# Designing a nanobody against an archaeal Lrp/AsnC regulator

The target is an Lrp/AsnC family transcriptional regulator from Archaea.

Target sequence: MPTAFVLVNTEPANEETVLKAVSQIEGVVEAYILYGVYDILIKVETESMEKLKETVIWQIRRIKGVVSTLTLIVAEGKP

Starting nanobody, numbered sequentially along the chain: QLQLVESGGGLVQPGGSLRLSCEASGFTISTNVMAWYRQAPGKQRELVAFILDEAVIWYADSVKGRFTISRDNAKNTVYLQMNSLRPEDTAIYYCAKNRPEDDNFGYFYWGKGTPVTVSS

Backbone model:
């Protein structure tokens, strides 16, 4: 399965709200509050790279309080 | 301008250790997410570890407890200490940087890679 980590920066004091919102997105299998350069780490697993890019990541970016994201592709998938 | 140079790969027996180095130039590693990927023959490239800073580090389950990613910001260098090596760790290891100004999937800066072979 295509898999990625998404690092998220949020507006101040919005970390918990954004965490709750991303946890409801289909394909988000893990999400954690961080204390450092980024505020949230998200692990995403989807059935295709297209699904990963278009649906899940765009949903994450559209959450109120999300300032920026950075995506690390873990695996591009198989055959 | 941007350059990543990996070194430290080689041939090693199972249970052995290697330390990989990745010297970066043209950008500052301390303000970037740095990663190690590996690609075994006939396999897809896979994420091994990433470091955001000393408090935010991630490892793939297959290497957790055996590999340690670290960095020396003064030398602009990222390391991968690989202990208890197994034959399945045989791969070309690549140092990688994500592009900081956009989120374009698959747009990594890669080094040339350093080969690691673990065999009897």
């Amino acid at each position: 399965m295509p898999t990625a980590f998404v690092l998220v920066n949020t507006e101040p004091a919005n970390e918990e709200t954004v965490l709750k919102a991303v946890s409801q997105i289909e394909g988000v299998v893990e999400a954690y509050i961080l204390y450092g350069v980024y505020d949230i780490l998200i692990k995403v697993e989807t059935e295709s790279m297209e699904k990963l890019k278009e649906t899940v990541i765009w949903q994450i970016r559209r959450i109120k309080g999300v300032v920026s994201t950075l995506t690390l592709i873990v695996a591009e998938g198989k055959p | 301008q941007l350059q990543l140079v990996e070194s430290g790969g080689g041939l090693v027996q199972p249970g052995g250790s290697l330390r990989l180095s990745c010297e970066a130039s043209g950008f500052t590693i301390s303000t970037n997410v740095m990663a190690w990927y590996r690609q075994a023959p006939g396999k897809q490239r896979e994420l091994v570890a990433f470091i955001l800073d000393e408090a935010v580090i991630w490892y793939a389950d297959s290497v957790k407890g055996r590999f340690t990613i670290s960095r020396d910001n003064a030398k602009n260098t990222v390391y991968l200490q690989m202990n208890s090596l197994r034959p399945e760790d045989t791969a070309i290891y690549y140092c990688a940087k994500n592009r900081p100004e956009d989120d374009n999937f698959g747009y990594f800066y890669w080094g040339k890679g350093t080969p690691v072979t673990v065999s009897s």

All structures here are computer models, and every effect on binding is predicted from them rather than measured.

## 1. V33M/F50Y/N98Q

What does V33M/F50Y/N98Q, one mutation in each binding loop (CDR), do to the nanobody? It is predicted to be harmful. The parent, meaning the best design so far, is replaced only by something better, so it stays.

In the parent, binder V33 rests against target L7, L70 and L72, binder F50 against F5 and L72, and binder N98 against L70 and L72. Enlarging all three may crowd this hydrophobic strand surface, though the design yields no reliable pose to check.

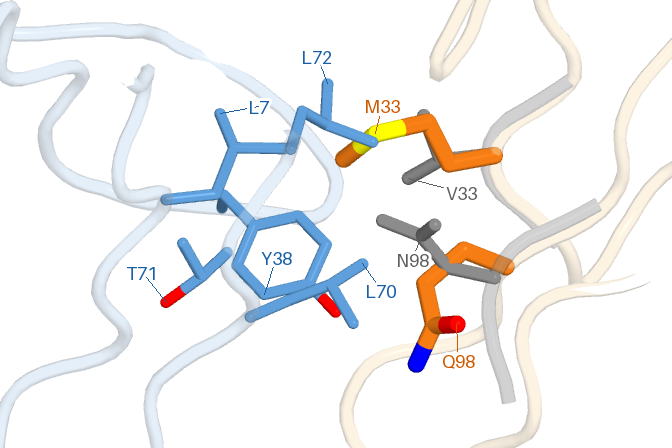
V33M and N98Q overlaid on the parent's pose near target L7, L70 and L72, with old side chains gray, new ones orange and target residues blue. Here and below, any dashes link polar atoms that lie close in one sampled model; the description keeps to bonds found in a majority of the models.

## 2. V33S/D103S/F108Y

How does V33S/D103S/F108Y fare, with its three added hydroxyls? This combination is also predicted to be harmful. Serine at binder position 33 offers the target's leucines less hydrophobic surface, and binder F108, which lies against target L72, acquires a polar tip. Either could matter, but the new contacts are uncertain.

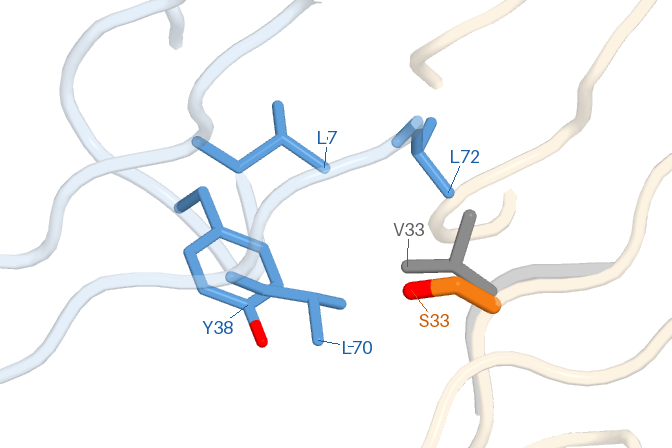
V33S on the parent's pose, beside target L7, L70 and L72.

## 3. R99W/D103Y/F105M

What if CDR3 alone changes, through R99W/D103Y/F105M? The predicted effect is harmful. Binder R99 only grazes target L70, whereas binder F105 sits between the target's helical L52, K53 and I57 and its strand residues T71 and I73. Flexible methionine may fill that space less well than a ring, although no dependable pose confirms it.

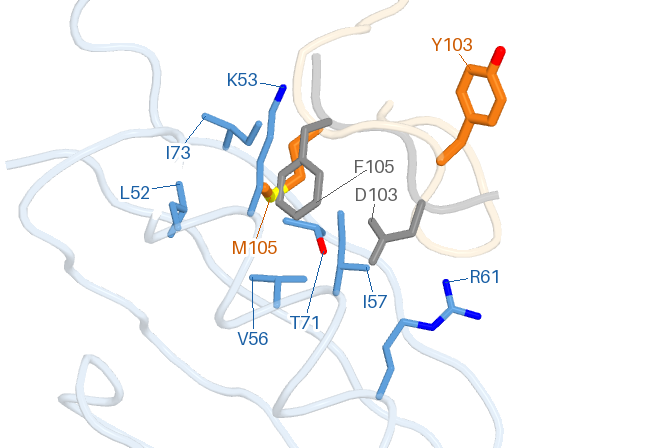
F105M and D103Y near target K53, I57, R61 and I73.

## 4. L52D/V56L/D103S

Does L52D/V56L/D103S help or hurt? It is predicted to be harmful, and the binder's placement becomes unclear. In the parent's CDR2, L52 leans on target loop residues V37 and Y38, while binder V56 just reaches target L34. Aspartate would put a charge into a nonpolar contact, a plausible cost.

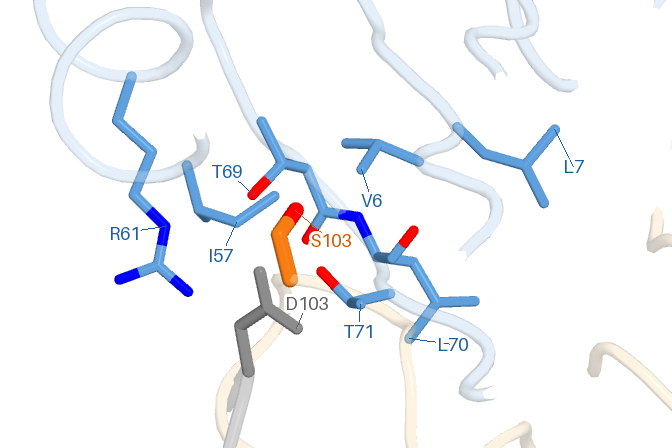
D103S on the parent's pose, near target I57, R61 and T71.

## 5. V33I/N104G

What comes of the modest pair V33I/N104G? Together they are predicted to be harmful. Isoleucine adds one carbon beside target L7, L70 and L72, and glycine removes a CDR3 side chain with no lasting target contact. The design has no trustworthy pose, and the old contacts do not explain the result.

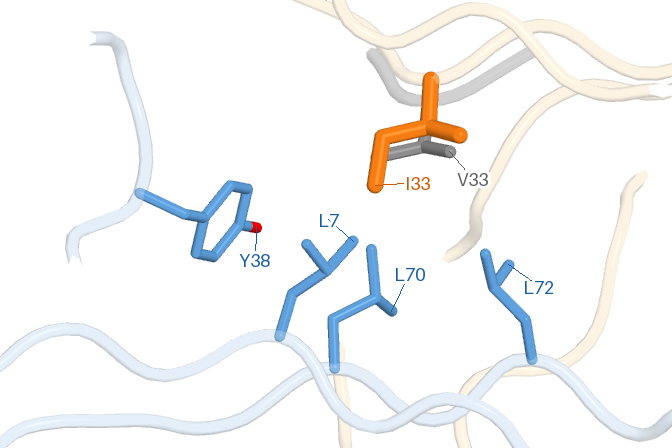
V33I among target L7, Y38, L70 and L72.

## 6. F50Q/D53L

How does CDR2 respond to F50Q/D53L? The prediction is that the pair is harmful. Binder D53 only brushes target G36 and V37, but binder F50 covers target F5 and L72. Trading that ring for a polar amide is the likelier cause, an inference from the parent's contacts alone.

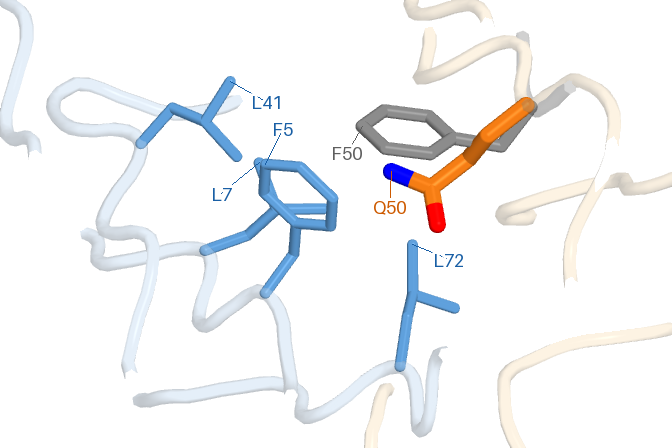
F50Q on the parent's pose, facing target F5, L41 and L72.

## 7. R99K/F105P

What happens when R99K/F105P brings a proline into CDR3? The change is predicted to be harmless, but with no gain it is not kept. Binder K99 skims target L70 as arginine does. Binder P105 loses target L52 yet retains K53, I57, T71 and I73, suggesting that a compact nonpolar ring can do much of phenylalanine's job.

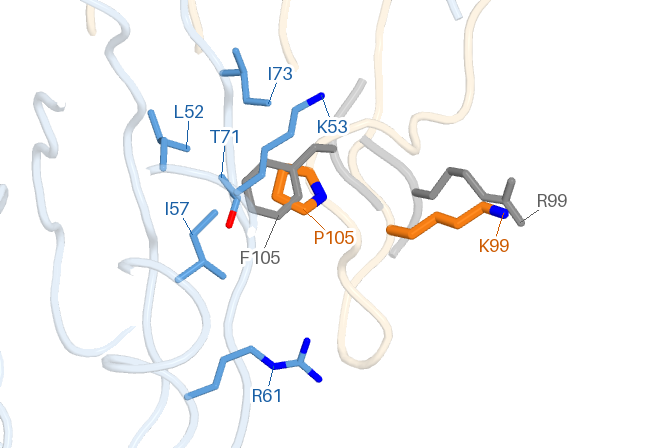
F105P and R99K with target L52, K53, I57, T71 and I73.

## 8. V33Y/F105L

Where does V33Y/F105L leave the design? These mutations are predicted to be harmful, and no clear pose emerges. Tyrosine may be too bulky for valine's place against the target's leucines. Leucine keeps binder position 105 hydrophobic, but its branched shape may suit the space by target I57 and I73 less well.

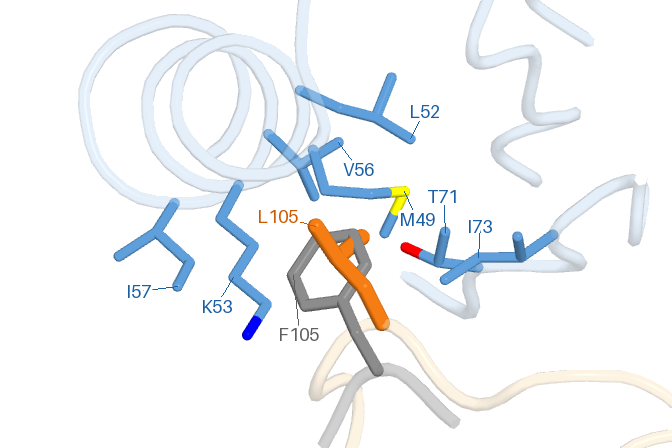
F105L near target L52, K53, I57 and I73.

## 9. D103L/F108H

What is the effect of D103L/F108H in CDR3? It is predicted to be harmful. Binder D103 hydrogen-bonds to target R61 through its backbone, which leucine could also do, although aspartate may help shape the loop. Histidine brings polarity toward target L72. Without a reliable pose, both explanations stay open.

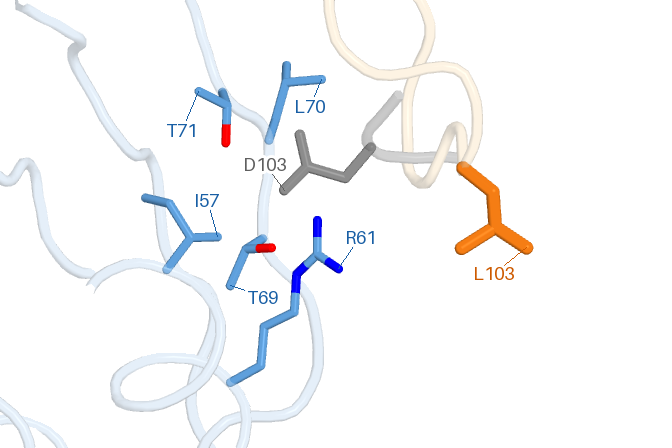
D103L on the parent's pose, beside target I57, R61 and T69.

## 10. L52M/D53S/F108V

How does L52M/D53S/F108V compare with the parent? Predicted to be harmless, it comes out about level and is not carried forward. Binder M52 keeps target V37 and Y38 and also reaches L34 and G36, while binder S53 and V108 make no steady contact. Gains may offset losses, or binder F108's contact with target L72 may be dispensable.

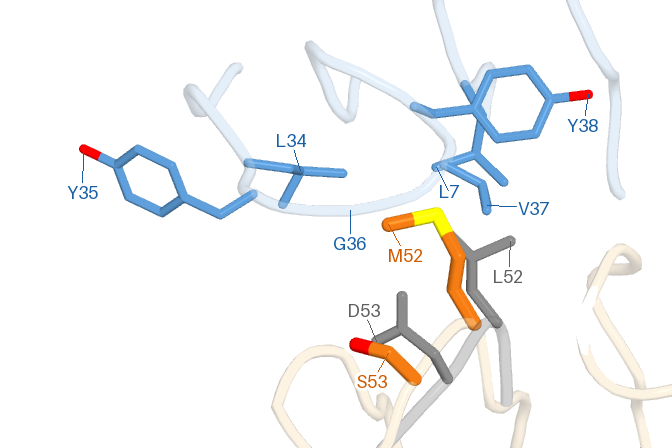
L52M and D53S along target L34, G36, V37 and Y38.

## 11. D103Y/F105S

What if D103Y/F105S moves an aromatic ring along CDR3? The move is predicted to be harmful. Small, polar serine probably cannot replace phenylalanine against target L52, I57 and I73. Where the new tyrosine settles is unknown, as the pose is uncertain.

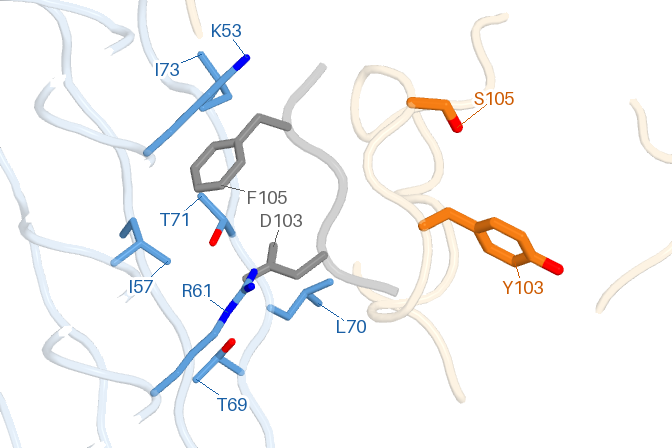
F105S and D103Y on the parent's pose, near target I57, R61 and I73.

## 12. V56I/N98W/F105R

What do the larger side chains of V56I/N98W/F105R bring? Their predicted effect is harmful, with no convincing pose. Arginine would carry positive charge into a largely hydrophobic site bordered by target K53 and R61. Tryptophan may also be too large for asparagine's place over target L70 and L72.

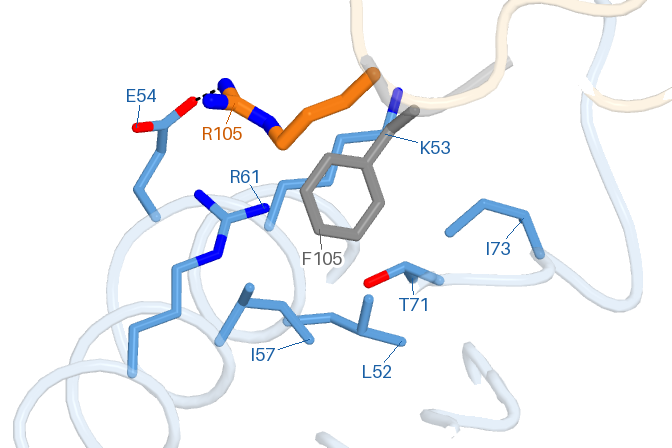
F105R among target K53, E54, I57 and R61.

## 13. F50V/D103Y

Which way does F50V/D103Y tip the balance? The pair is predicted to be harmful. Valine is hydrophobic but may be too short to span target F5 and L72 as binder F50 does. The new contacts are unresolved, and D103Y, beside target R61, could equally be responsible.

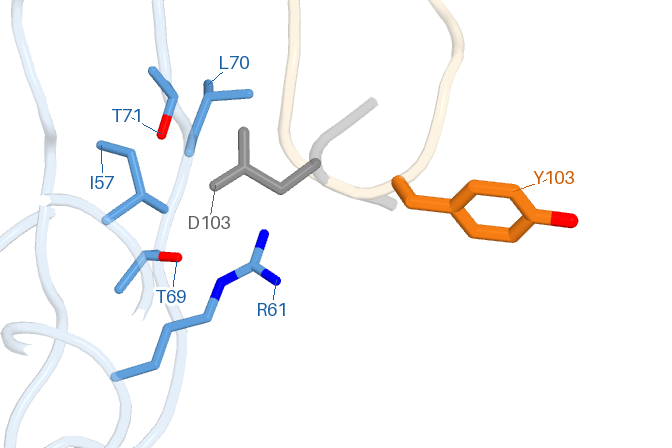
D103Y near target I57, R61 and T71.

## 14. V33M/F105E

How does the binder take V33M/F105E? This too is predicted to be harmful, leaving no dependable pose. Glutamate might pair with target K53, but burying it beside target I57 and I73 is probably costly. Methionine's extra length near the target's leucines may contribute.

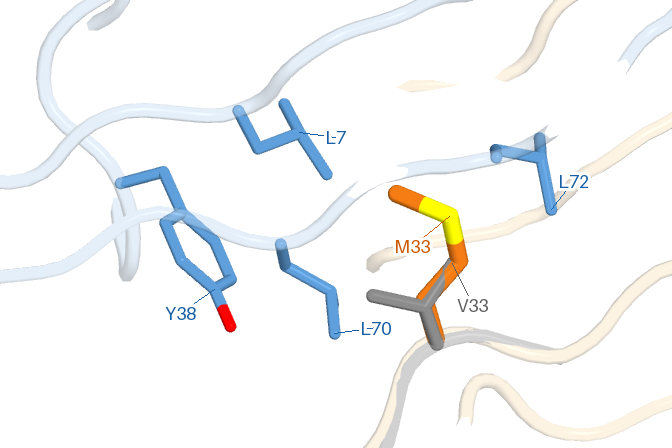
V33M facing target L7, L70 and L72.

## 15. V33L/F50M/V56Y

What follows from V33L/F50M/V56Y, which leaves CDR3 alone? The trio is predicted to be harmful. Binder positions 33 and 50, which both meet target L72 in the parent, stay hydrophobic, so shape may matter. Tyrosine also adds bulk near target L34, and the model is too uncertain to separate these effects.

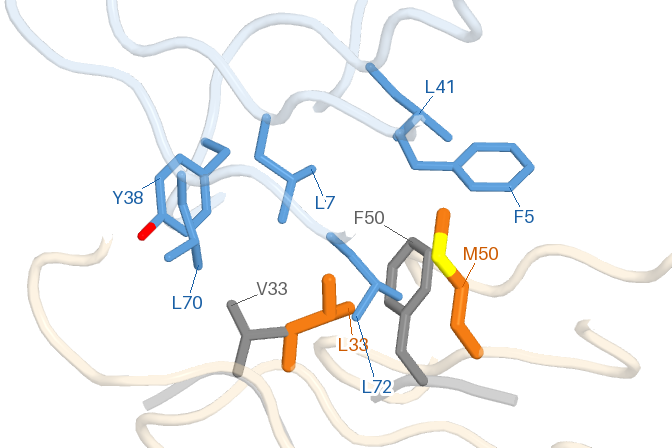
V33L and F50M with target F5, L7, L70 and L72.

## 16. V33F/D53L/D103T

What does V33F/D53L/D103T do by adding a ring and removing two negative charges? It is predicted to be harmful, with no settled pose. Phenylalanine may crowd target L7, L70 and L72, and threonine may alter the backbone that meets target R61. Extra hydrophobicity alone does not appear sufficient.

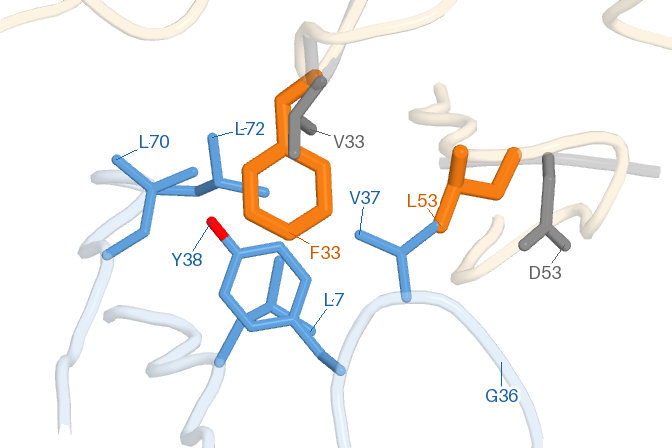
V33F and D53L on the parent's pose, near target L7, G36, V37 and L72.

## 17. N98F/R99L/N104G

What happens when N98F/R99L/N104G changes CDR3? It is predicted to be very helpful, and this design becomes the parent.

Binder F98 covers target T71 as well as L70 and L72, setting a nonpolar ring where a polar amide faced leucines. Binder L99 gives up arginine's faint contact with target L70. Where N104 has no steady partner, binder G104 forms a backbone-to-backbone hydrogen bond with target T71, and binder G106 does too. Glycine's flexibility may let the loop lie along the target strand.

The pose shifts as well. Binder W58 gains target L41, while binder D61 comes near the like-charged target E30. Binder V33 loses target L70, and framework residues Y37 and L47 lose their hydrogen bonds to the backbone of target I73 and V74, respectively. No single mutation can take the credit, especially as N104G also appears in the unfavorable design 5.

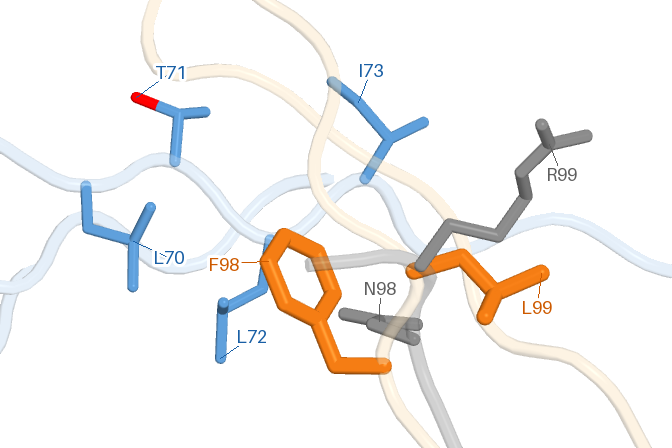
N98F and R99L beside target L70, T71 and L72, with the earlier binder overlaid on this design's pose.

## 18. L52W/W58R/F105A

How does this parent respond to L52W/W58R/F105A? The mutations are predicted to be very harmful and are dropped.

In the parent, CDR2's W58 lies against target F5 and L41 and hydrogen-bonds to target E30. Binder F105 contacts target K53, V56, I57, R61, T71 and I73. Arginine might pair with E30, but removing both aromatic side chains probably sacrifices much packing, and tryptophan at binder position 52 may crowd target V37 and Y38. No reliable pose shows which matters most.

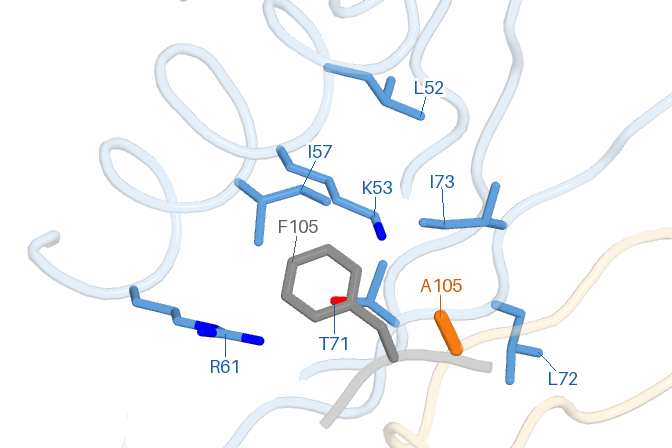
F105A amid target K53, I57, R61, T71 and I73.

## 19. V33I/V56T

What results from replacing two valines through V33I/V56T? The pair is predicted to be helpful and is kept.

Binder I33 contacts target L72, just as valine does. Binder T56 still grazes target L7, L34 and G36, though no longer V37, and a hydroxyl may suit this lightly contacted position. These local changes explain little, but elsewhere binder Y37 gains a hydrogen bond to the backbone of target V74, and binder F108 now rests against that valine. V33I also belongs to design 5, so its effect may depend on the pose or the accompanying mutation.

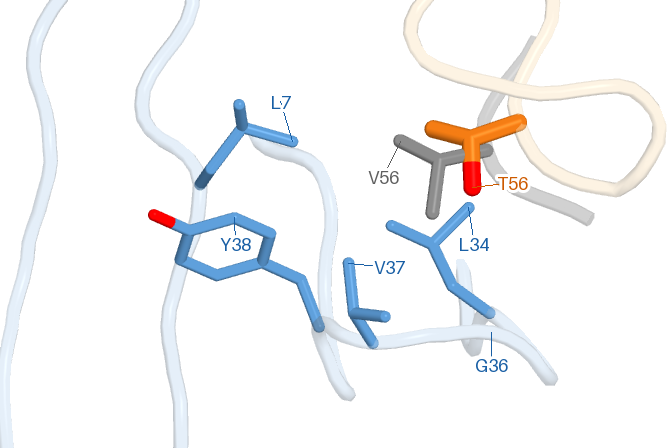
V56T near target L7, L34, G36 and V37.

## The resulting nanobody

Design 19 is the best overall. It carries V33I/V56T/N98F/R99L/N104G, has a confidently modelled interface, and is predicted to be far better than the start.

Final sequence: QLQLVESGGGLVQPGGSLRLSCEASGFTISTNIMAWYRQAPGKQRELVAFILDEATIWYADSVKGRFTISRDNAKNTVYLQMNSLRPEDTAIYYCAKFLPEDDGFGYFYWGKGTPVTVSS

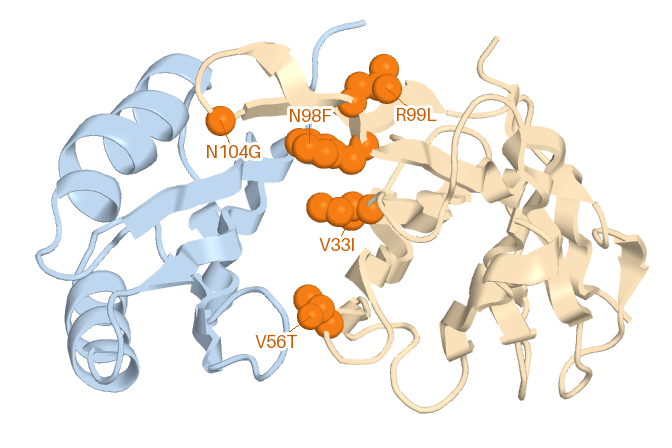
The whole final complex, with the target pale blue, the binder pale orange and the mutated side chains as orange spheres.

## What this target wants from a binder

The predictions favor hydrophobic, often aromatic, cover for the target's strands. Binder F50 and W58 lie over target F5 and L41, while binder I33, F50, F98 and F108 gather around target L72. Framework residues Y37 and L47 meet target V74. At binder position 52, leucine or methionine suits target V37 and Y38.

They also favor a CDR3 that hydrogen-bonds through its backbone: binder G104 to target T71, binder G106 to target T71 and I73, and binder D103 to target R61. Binder position 105 appears to want a nonpolar ring between helix and strand, with phenylalanine retained and proline tolerated. Binder Y107 extends the contact to target I73, G77 and K78.

The predictions disfavor designs that replace binder F50 or D103, put an aromatic ring at position 33, or give position 105 a charged side chain, serine or alanine. Even methionine and leucine at 105 appear only in poorer designs. Every mutation is tested alongside others, so these preferences are inferences, and a mutation from an unfavorable combination can still belong in a favorable one.